Reshaping an Antibody Fv Against a Tetratricopeptide Repeat Protein

The surface covered by the starting antibody is a mostly helical face of a tetratricopeptide repeat group 5 domain-containing protein from a marine sediment metagenome. Target I57, V58, I64, V65, F74 and F75 give it a nonpolar character, while R48, D54 and D61 supply charge. All structures here are computed, and every verdict on binding comes from prediction, not measurement.

The target sequence: MPNLTEQKRKANELRKAGNCKEALLLYRNLWKETGDKFDGAGFLHCLRKLELFDEAIVLADELIVKYPNFQNAFFVLIDSNYS

The starting heavy and light variable domains: VH: QVQLVQSGAEVKKPGASVKVSCKASGYTSTTYRIHWVRQAPGQGLEWMGWISMYRGLTNYTQMFQGRVTMTRDTSISTAYMEVSRLRSDDTAVYYCARPLRRLPLDIGFGVWGKGTTVTVSS VL: QSALTQPPSASGSPGQSVTISCTGTSSDVEFMGLASWYQQHPGKAPKLMIYEVSKRPSGVPDRFSGSKSGNTASLTVSGLQAEDEADYYCSSLASALKVVFGGGTKLTVL

Here is the predicted structure of the unmutated complex.
């Protein structure tokens, strides 16, 4: 069982490489185990990219409640740099 | 057919409250926020706030904080917006709107109600 | 007033192109990459014409186009037709996940 630090590094690498399907599996566990705002943001990014919108809305509400000043999570969601 | 059906026009006196309803149909209402936007006669669009239909989270513009309450009833797919302590300058058409897509940050409102006219006069 | 500044009016003749600007002030508008544009005819609800700067909803003609440069979003209406005469509003995401509309531009087709 890889430690959470190793899972986080791997999840971030997979996400940055565009492999959100595999990254999602890691971020779901990371969010459950850590509740960390950056793990939640990565989880939300992957849900959006995979078009899992029902889950994405639920998670976005959880993040807003837990981290109301964490606007950087929503920059991760925005793929609009290239329209 | 995706649509937002709003309650009918209201005439109120200053100091009263008004509660406007917005019934969602043709889609799963808990997957979107509902936004409320008003427009006074001859004026522009003014965003009032949103409600998350899933948890009932709200976010109001500062001008309306303390006078506006947004609620929902998920069993009938209906959002509500209530303005208390009405003033004559609250006379406006009140719209509910929904984003086009099921994205948390989608602010492209692709579905609008027809509007509810609220007139506040003595 | 509004954190998004639009010219109060614009005009053009049939067949011409008109561009309407929407400029955000730095402190209140954070996500011009989420800029949207709405058309509103008198007595009607607004209609979404452009979202995410340059994307068109289904059913909106391709003569409506959007772009941005820096903190300014632009709506271009080409091949102007009489039916394009309306009020046009931009919107964007502001701080604390709030939404802001521009003050509106009345487009007149001469």
């Amino acid at each position: 069982m890889p430690n959470l630090t190793e899972q986080k590094r791997k999840a971030n690498e997979l996400r940055k490489a565009g492999n959100c399907k595999e990254a999602l599996l890691l971020y779901r566990n990371l969010w459950k185990e850590t509740g960390d705002k950056f793990d939640g943001a990565g989880f939300l990014h992957c849900l959006r990219k995979l078009e899992l919108f029902d889950e994405a809305i639920v998670l976005a509400d959880e993040l807003i409640v837990k981290y109301p000043n964490f606007q950087n999570a929503f920059f991760v969601l925005i793929d609009s740099n290239y329209s | 057919q995706v649509q937002l059906v709003q309650s009918g026009a209201e005439v109120k006196k200053p100091g009263a409250s008004v509660k406007v309803s917005c019934k969602a149909s043709g889609y799963t209402s808990t997957t979107y926020r509902i936004h409320w936007v008003r427009q006074a006669p001859g004026q522009g669009l003014e965003w009032m706030g949103w409600i998350s239909m899933y948890r009932g989270l709200t976010n109001y513009t500062q001008m309306f904080q303390g006078r506006v309450t947004m609620t929902r009833d998920t069993s009938i797919s209906t959002a509500y917006m209530e303005v208390s302590r009405l003033r004559s300058d609250d006379t406006a058409v009140y719209y509910c709107a929904r984003p086009l897509r099921r994205l948390p940050l989608d602010i492209g409102f692709g579905v609008w109600g027809k509007g509810t006219t609220v007139t506040v006069s003595s | 007033q509004s954190a998004l500044t639009q010219p109060p009016s614009a005009s053009g003749s049939p067949g011409q192109s008109v561009t309407i600007s929407c400029t955000g002030t730095s402190s209140d508008v954070e996500f011009m990459g989420l800029a949207s544009w709405y058309q509103q005819h008198p007595g009607k609800a607004p209609k979404l014409m452009i979202y995410e700067v340059s994307k068109r909803p289904s059913g909106v003609p391709d003569r409506f186009s959007g772009s941005k440069s820096g903190n300014t979003a632009s709506l271009t209406v080409s091949g102007l037709q009489a039916e394009d005469e309306a009020d046009y509003y931009c919107s964007s995401l502001a701080s604390a996940l709030k939404v802001v509309f521009g003050g509106g531009t009345k487009l007149t087709v001469l």

Numbering runs sequentially along each chain. Binder residues are labelled heavy or light, and each mutant is built on the best design so far, the working design.

At the outset, heavy R33 and S52 in CDR-H1 and CDR-H2 bind target D61, while heavy L57 lies across target D61, I64 and V65. Heavy residues 102 to 105 of CDR-H3 cover the surface from target R48 and F53 to F74. Light F31 meets target F75, and light L97 meets target I64.

The first mutant combines heavy R55Q/L103V/L105D with light L34F, and its predicted binding outcome, relative to the start, is a loss. No reliable pose emerges. Heavy L105 had rested on target F74 and I78, where aspartate would probably be costly to bury, though the other swaps may contribute.

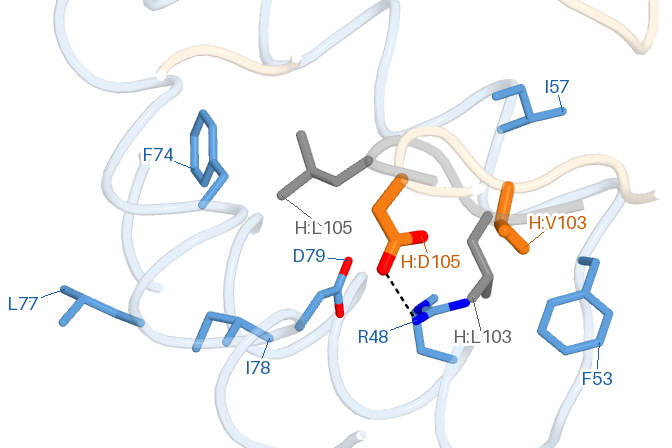
Heavy L105D and L103V near target R48, F53, F74 and I78, with old side chains gray, new ones orange and target residues blue. Throughout, dashed lines are the polar contacts of just the one model drawn; the text goes by what most predictions agree on, which may be fewer bonds.

Heavy L105M with light F31L/M32Q/A96M is predicted to perform better than the working design. The pose shifts, and heavy M105 keeps target F74. Light L31 leaves target F75, which light Q32 takes over. In CDR-L3, light A96 only grazed the target, but the longer methionine packs against target N69 and makes a backbone hydrogen bond to target N72. That reach plausibly helps, although no swap is tested alone. All four are carried forward.

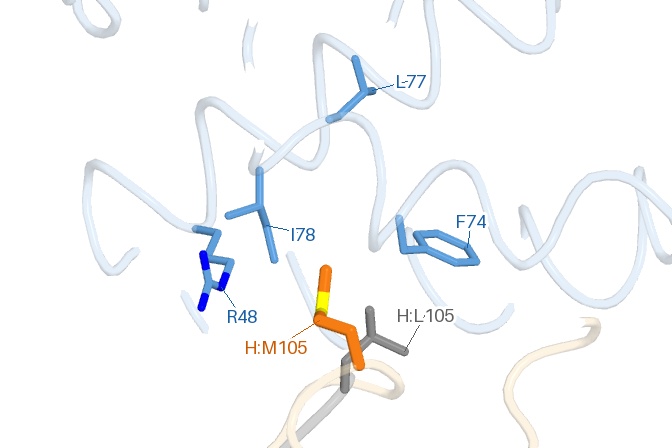
Heavy L105M beside target R48, F74, L77 and I78.

Predicted affinity for heavy T31M/L57N/R101K/D106F falls steeply, and the model cannot place the antibody with confidence. Asparagine puts a polar amide where heavy L57 covered target I64 and V65, and phenylalanine cannot make the salt bridge from heavy D106 to target R48. Either could matter.

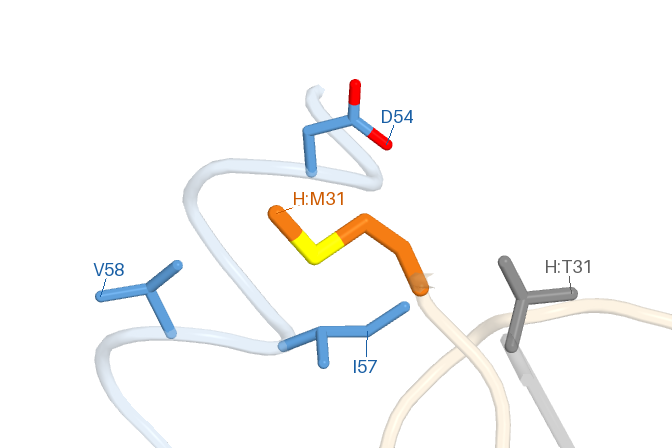
Heavy T31M near target D54, I57 and V58.

For heavy R55F/L57N with light S95G, the computed outcome is a large loss, with no dependable pose. Heavy R55 had lain against target D61, and phenylalanine removes a positive charge beside that acid. The recurrence of heavy L57N suggests, without proving, that the neighboring patch prefers leucine.

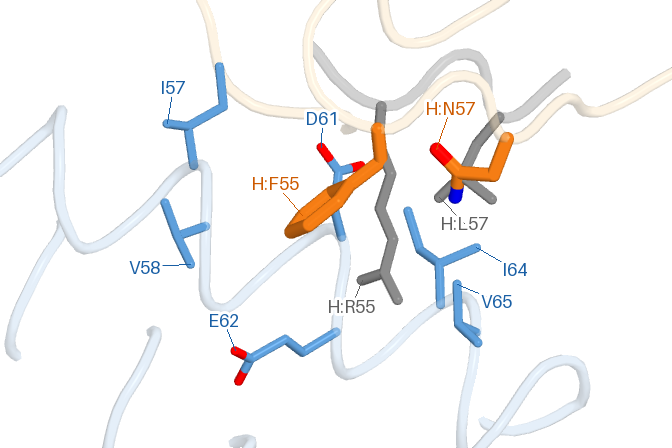
Heavy R55F and L57N beside target D61, E62, I64 and V65.

The mutant pairing heavy R55I/P104K/D106A with light S95F performs far worse in the prediction, and its placement is uncertain. Heavy P104 had fitted against target A60 and I64. Lysine brings charge to that nonpolar spot and gives up proline's restraint on the loop, while alanine removes the charge facing target R48.

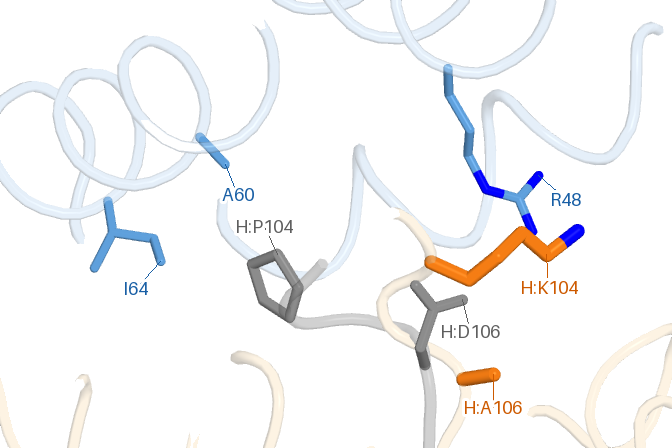
Heavy P104K and D106A near target R48, A60 and I64, with the mutant laid onto the earlier pose.

With heavy L57R and light E30V/V53A, predicted affinity drops sharply and no convincing complex forms. Neither light residue had a steady target contact, which points toward heavy position 57. Arginine might complement target D61, but it seems a poor cover for target I64 and V65.

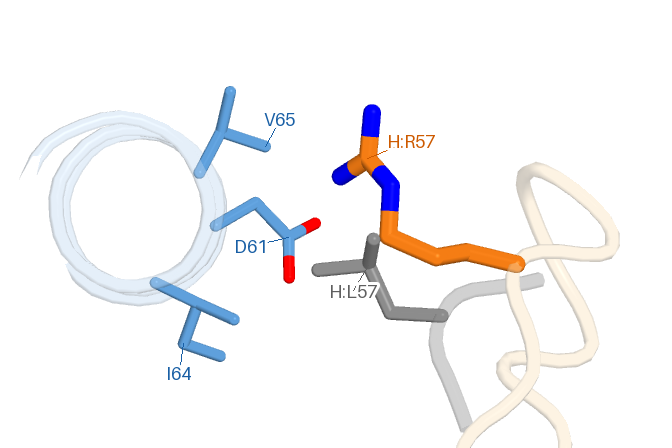
Heavy L57R beside target D61, I64 and V65.

The modelled outcome for heavy R55G/M105L/D106S with light S95I is a loss. In a shifted pose, heavy G55 no longer reaches target D61, and heavy S106 gives up the salt bridge to target R48. Heavy L105 meets target I64 and F75 instead of F74. Light M96 adds target P68, apparently too little to compensate.

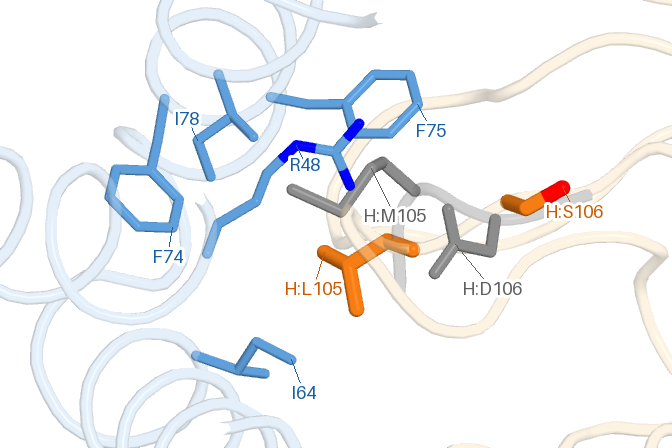
Heavy M105L and D106S among target R48, I64, F74 and F75.

Heavy Y54K/M105L with light S95G/M96S is expected to bind far worse than the working design, and yields no trustworthy pose. Heavy Y54 had covered target I57 and V58, and light M96 had packed against target N69. Lysine and serine both offer more polar surfaces, a possible reason for the decline.

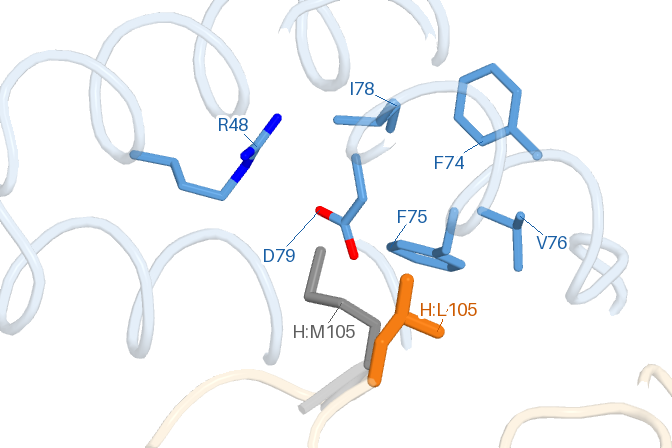
Heavy M105L near target R48, F74, F75 and I78.

Predicted affinity for heavy R102W with light Q32L/L34G/A94P goes far down, leaving the pose unresolved. Heavy R102 had both packed on target F53 and I57 and paired with target D54, and tryptophan cannot supply the charge. Light Q32 and L34, both touching target F75, change too, so the cause remains open.

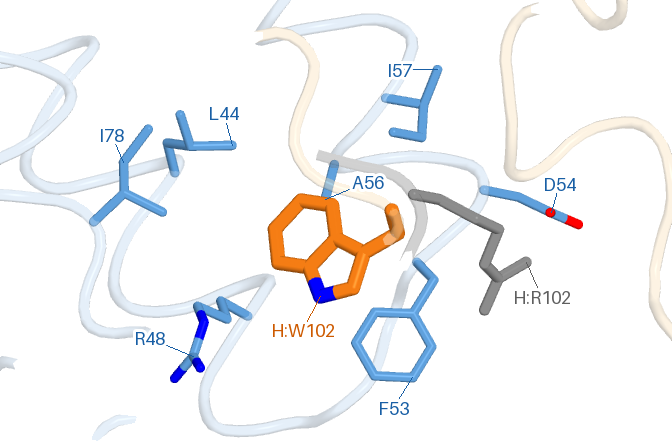
Heavy R102W near target F53, D54 and I57.

For heavy S29N/L100G/L103G, the predicted outcome is a gain. Heavy G103 surrenders leucine's packing on target R48, A56 and I57, but the pose shifts and CDR-H1 engages: heavy N29 and T31 both hydrogen bond to target D54. Heavy R101 also loses an unfavorable approach to the like-charged target R48. Heavy position 100 makes no steady contact before or after, so the two glycines may act by letting CDR-H3 settle differently. This mutant becomes the working design.

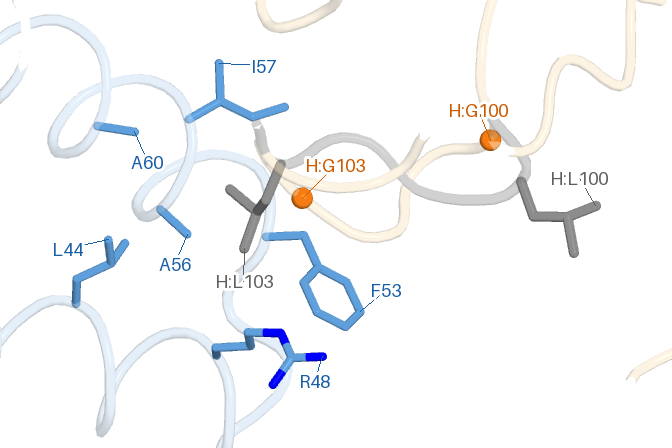
Heavy L103G and L100G near target R48, F53, A56 and I57.

Heavy T31S/G103V with light L97M fares far worse in the model, with no secure pose. Serine keeps the hydroxyl of heavy T31 but lacks a methyl group to pack against target D54. Valine may constrain CDR-H3, and methionine alters the fit of light position 97 against target I64 and F74.

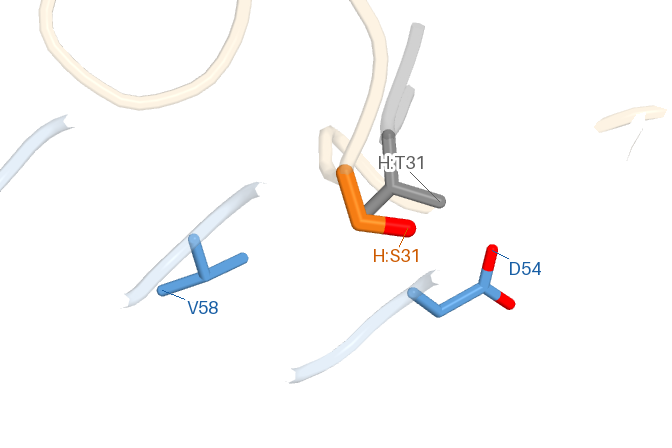
Heavy T31S beside target D54 and V58.

Computed affinity for heavy Y54R with light L34P/S95T declines greatly. Heavy R54 still packs on target V58, and light P34 gains target I78 and Y82, but heavy L57 loses target I64. These modest contact changes do not readily explain so large a fall.

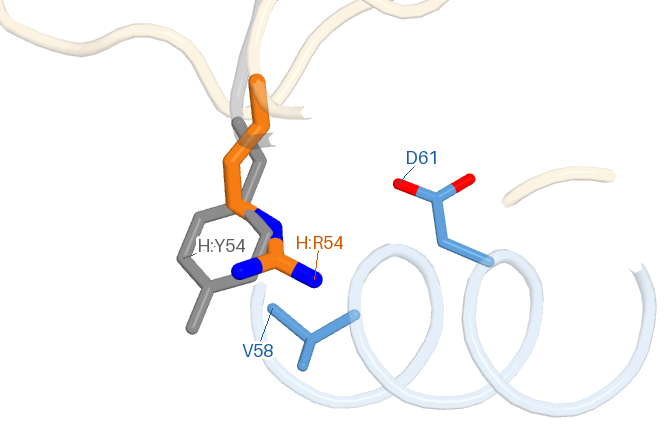
Heavy Y54R beside target V58 and D61.

The predicted outcome for heavy Y32K/R102I with light L97E is a severe loss, without a credible pose. In the working design the two heavy residues only brush the target, whereas light L97 packs against target I64 and F74. A carboxylate between those nonpolar side chains is the likeliest difficulty.

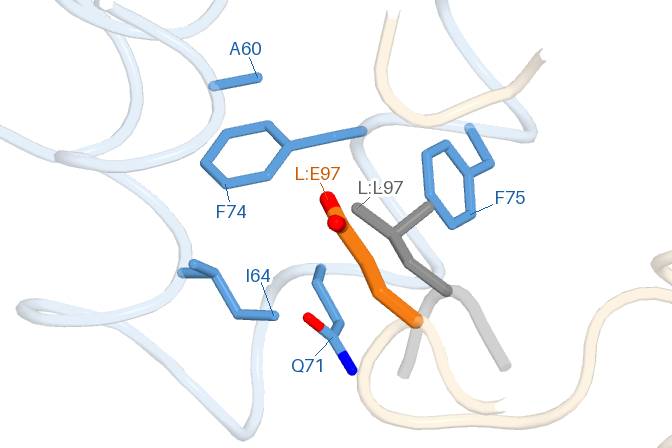
Light L97E near target I64, Q71, F74 and F75.

Heavy R101V/G103A with light L93G/L97K is also predicted to perform far worse. Heavy V101 forfeits a salt bridge to target D54, light G93 lets go of target F75, and light K97 no longer packs on target I64 and F74. The pose shifts and heavy D106 pairs with target R48, but heavy L57, P104 and M105 each lose a nonpolar contact. One new salt bridge seems unable to repay so much.

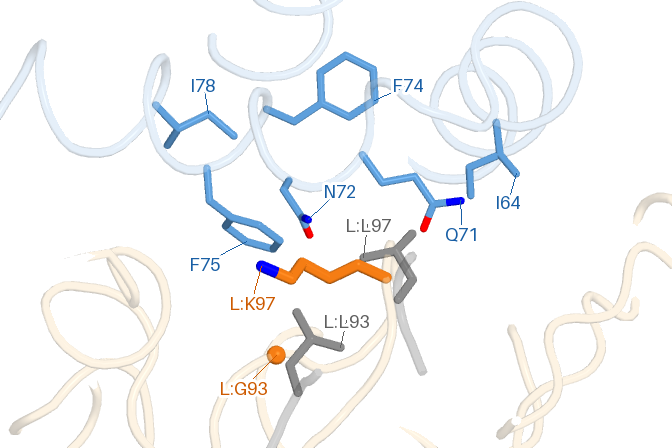
Light L97K and L93G near target I64, F74 and F75.

Predicted affinity for heavy M53I/Y54G/G110D goes up. Glycine removes the contact of heavy Y54 with target V58, and heavy positions 53 and 110 have no steady target contact in either form. The only addition is light S95 packing on target Q71. The contacts hardly account for the gain, and an effect on loop shape is only a guess. All three swaps join the working design.

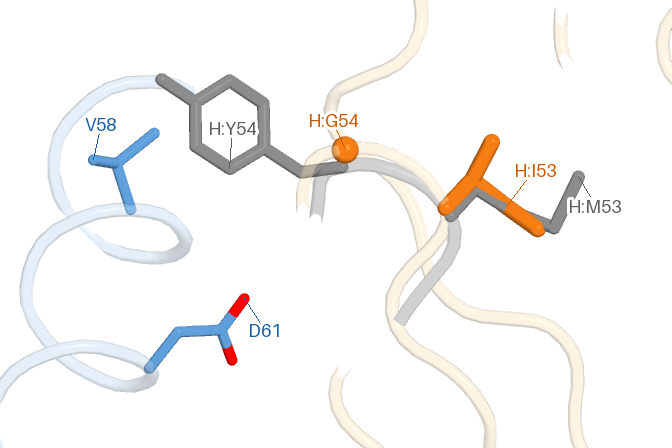
Heavy Y54G and M53I near target V58 and D61.

For heavy Y32S/W50I with light L93N, the modelled outcome is a large loss. The smaller heavy I50 cannot reach target I64 as tryptophan did, while light N93 stays on target F75. The pose shifts, breaking the hydrogen bond from heavy N29 to target D54 and moving heavy M105 from target F74 to F75. New packing on target F53 and I57 apparently fails to compensate.

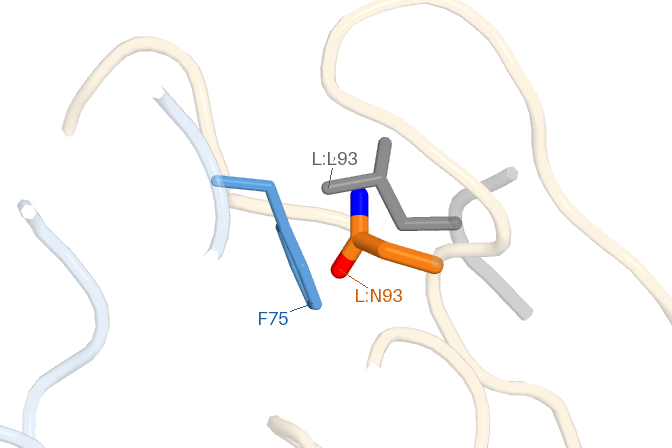
Light L93N beside target F75.

Heavy R55K/G103R with light L93R is expected to perform far worse, and no confident pose is found. Arginine adds bulk and charge at heavy position 103, close to target F53 and I57, and replaces the light-chain leucine on target F75. Both settings would seem to suit uncharged residues.

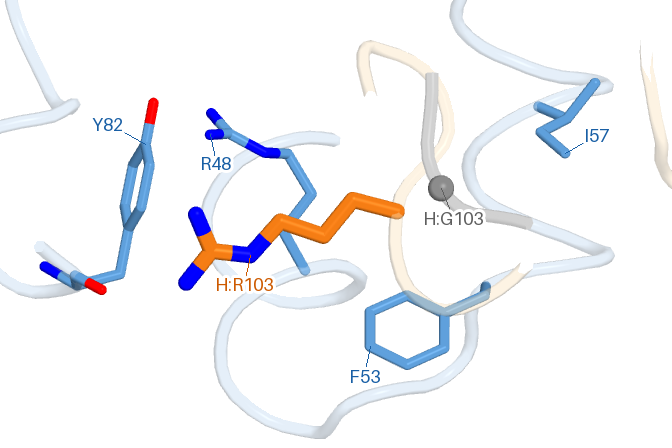
Heavy G103R near target R48, F53 and I57, with the mutant laid onto the earlier pose.

Predicted affinity for heavy N29E/R33S/L57W drops steeply, and the model settles on no pose. Glutamate sets a negative charge where heavy N29 bonded to target D54, serine removes the salt bridge to target D61, and tryptophan may be too large for the site of heavy L57.

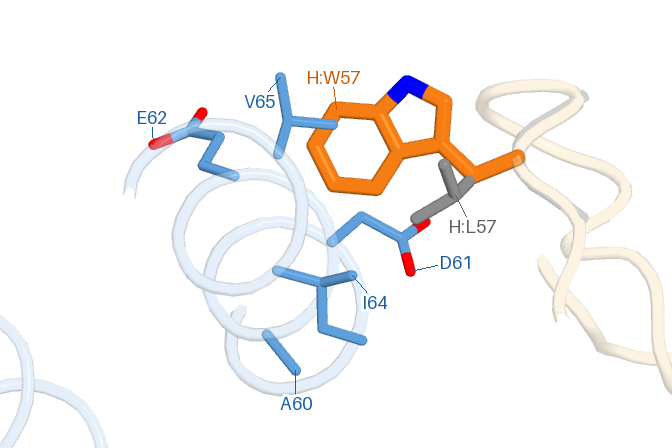
Heavy L57W near target D61, I64 and V65, with the mutant laid onto the earlier pose.

The best design overall therefore carries heavy S29N/M53I/Y54G/L100G/L103G/L105M/G110D and light F31L/M32Q/A96M. It is predicted to bind far better than the start, with moderate confidence in the interface.

Its sequence: VH: QVQLVQSGAEVKKPGASVKVSCKASGYTNTTYRIHWVRQAPGQGLEWMGWISIGRGLTNYTQMFQGRVTMTRDTSISTAYMEVSRLRSDDTAVYYCARPGRRGPMDIGFDVWGKGTTVTVSS VL: QSALTQPPSASGSPGQSVTISCTGTSSDVELQGLASWYQQHPGKAPKLMIYEVSKRPSGVPDRFSGSKSGNTASLTVSGLQAEDEADYYCSSLASMLKVVFGGGTKLTVL

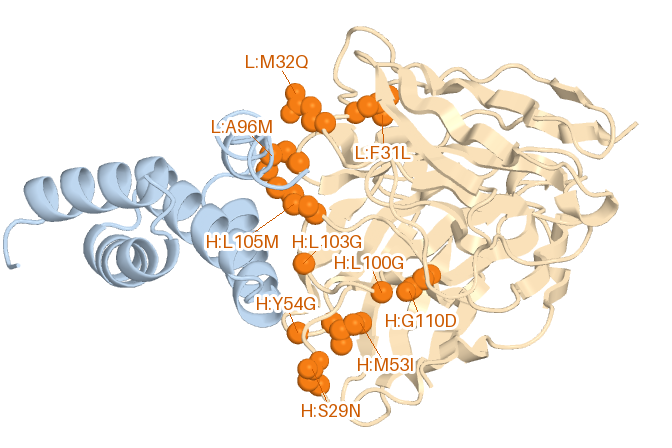
The whole final complex, with the target pale blue, the binder pale orange and side chains that differ from the start as orange spheres.

Because the swaps came in groups, the preferences of this target are inferences. The predictions favor polar partners for its two aspartates: hydrogen bond donors at heavy N29 and T31 for target D54, and heavy R33 and S52 for target D61. They favor nonpolar cover elsewhere, with heavy W50 on target I64, heavy L57 on target I64 and V65, and heavy P104 on target A56, I57 and A60. Heavy M105 and light L97 meet target F74, light L93 meets target F75, and the long, flexible light M96 spans target P68 to Q71 and F74, with a backbone hydrogen bond to target Q71.

The predictions disfavor mutants that put charge at heavy 104 or 105 or light 93 or 97, replace heavy L57 with something polar or bulky, or remove the partners of target D54 and D61. Filling every gap is not required, since the favored design has glycine at heavy 54 and 103, where larger side chains once touched the target.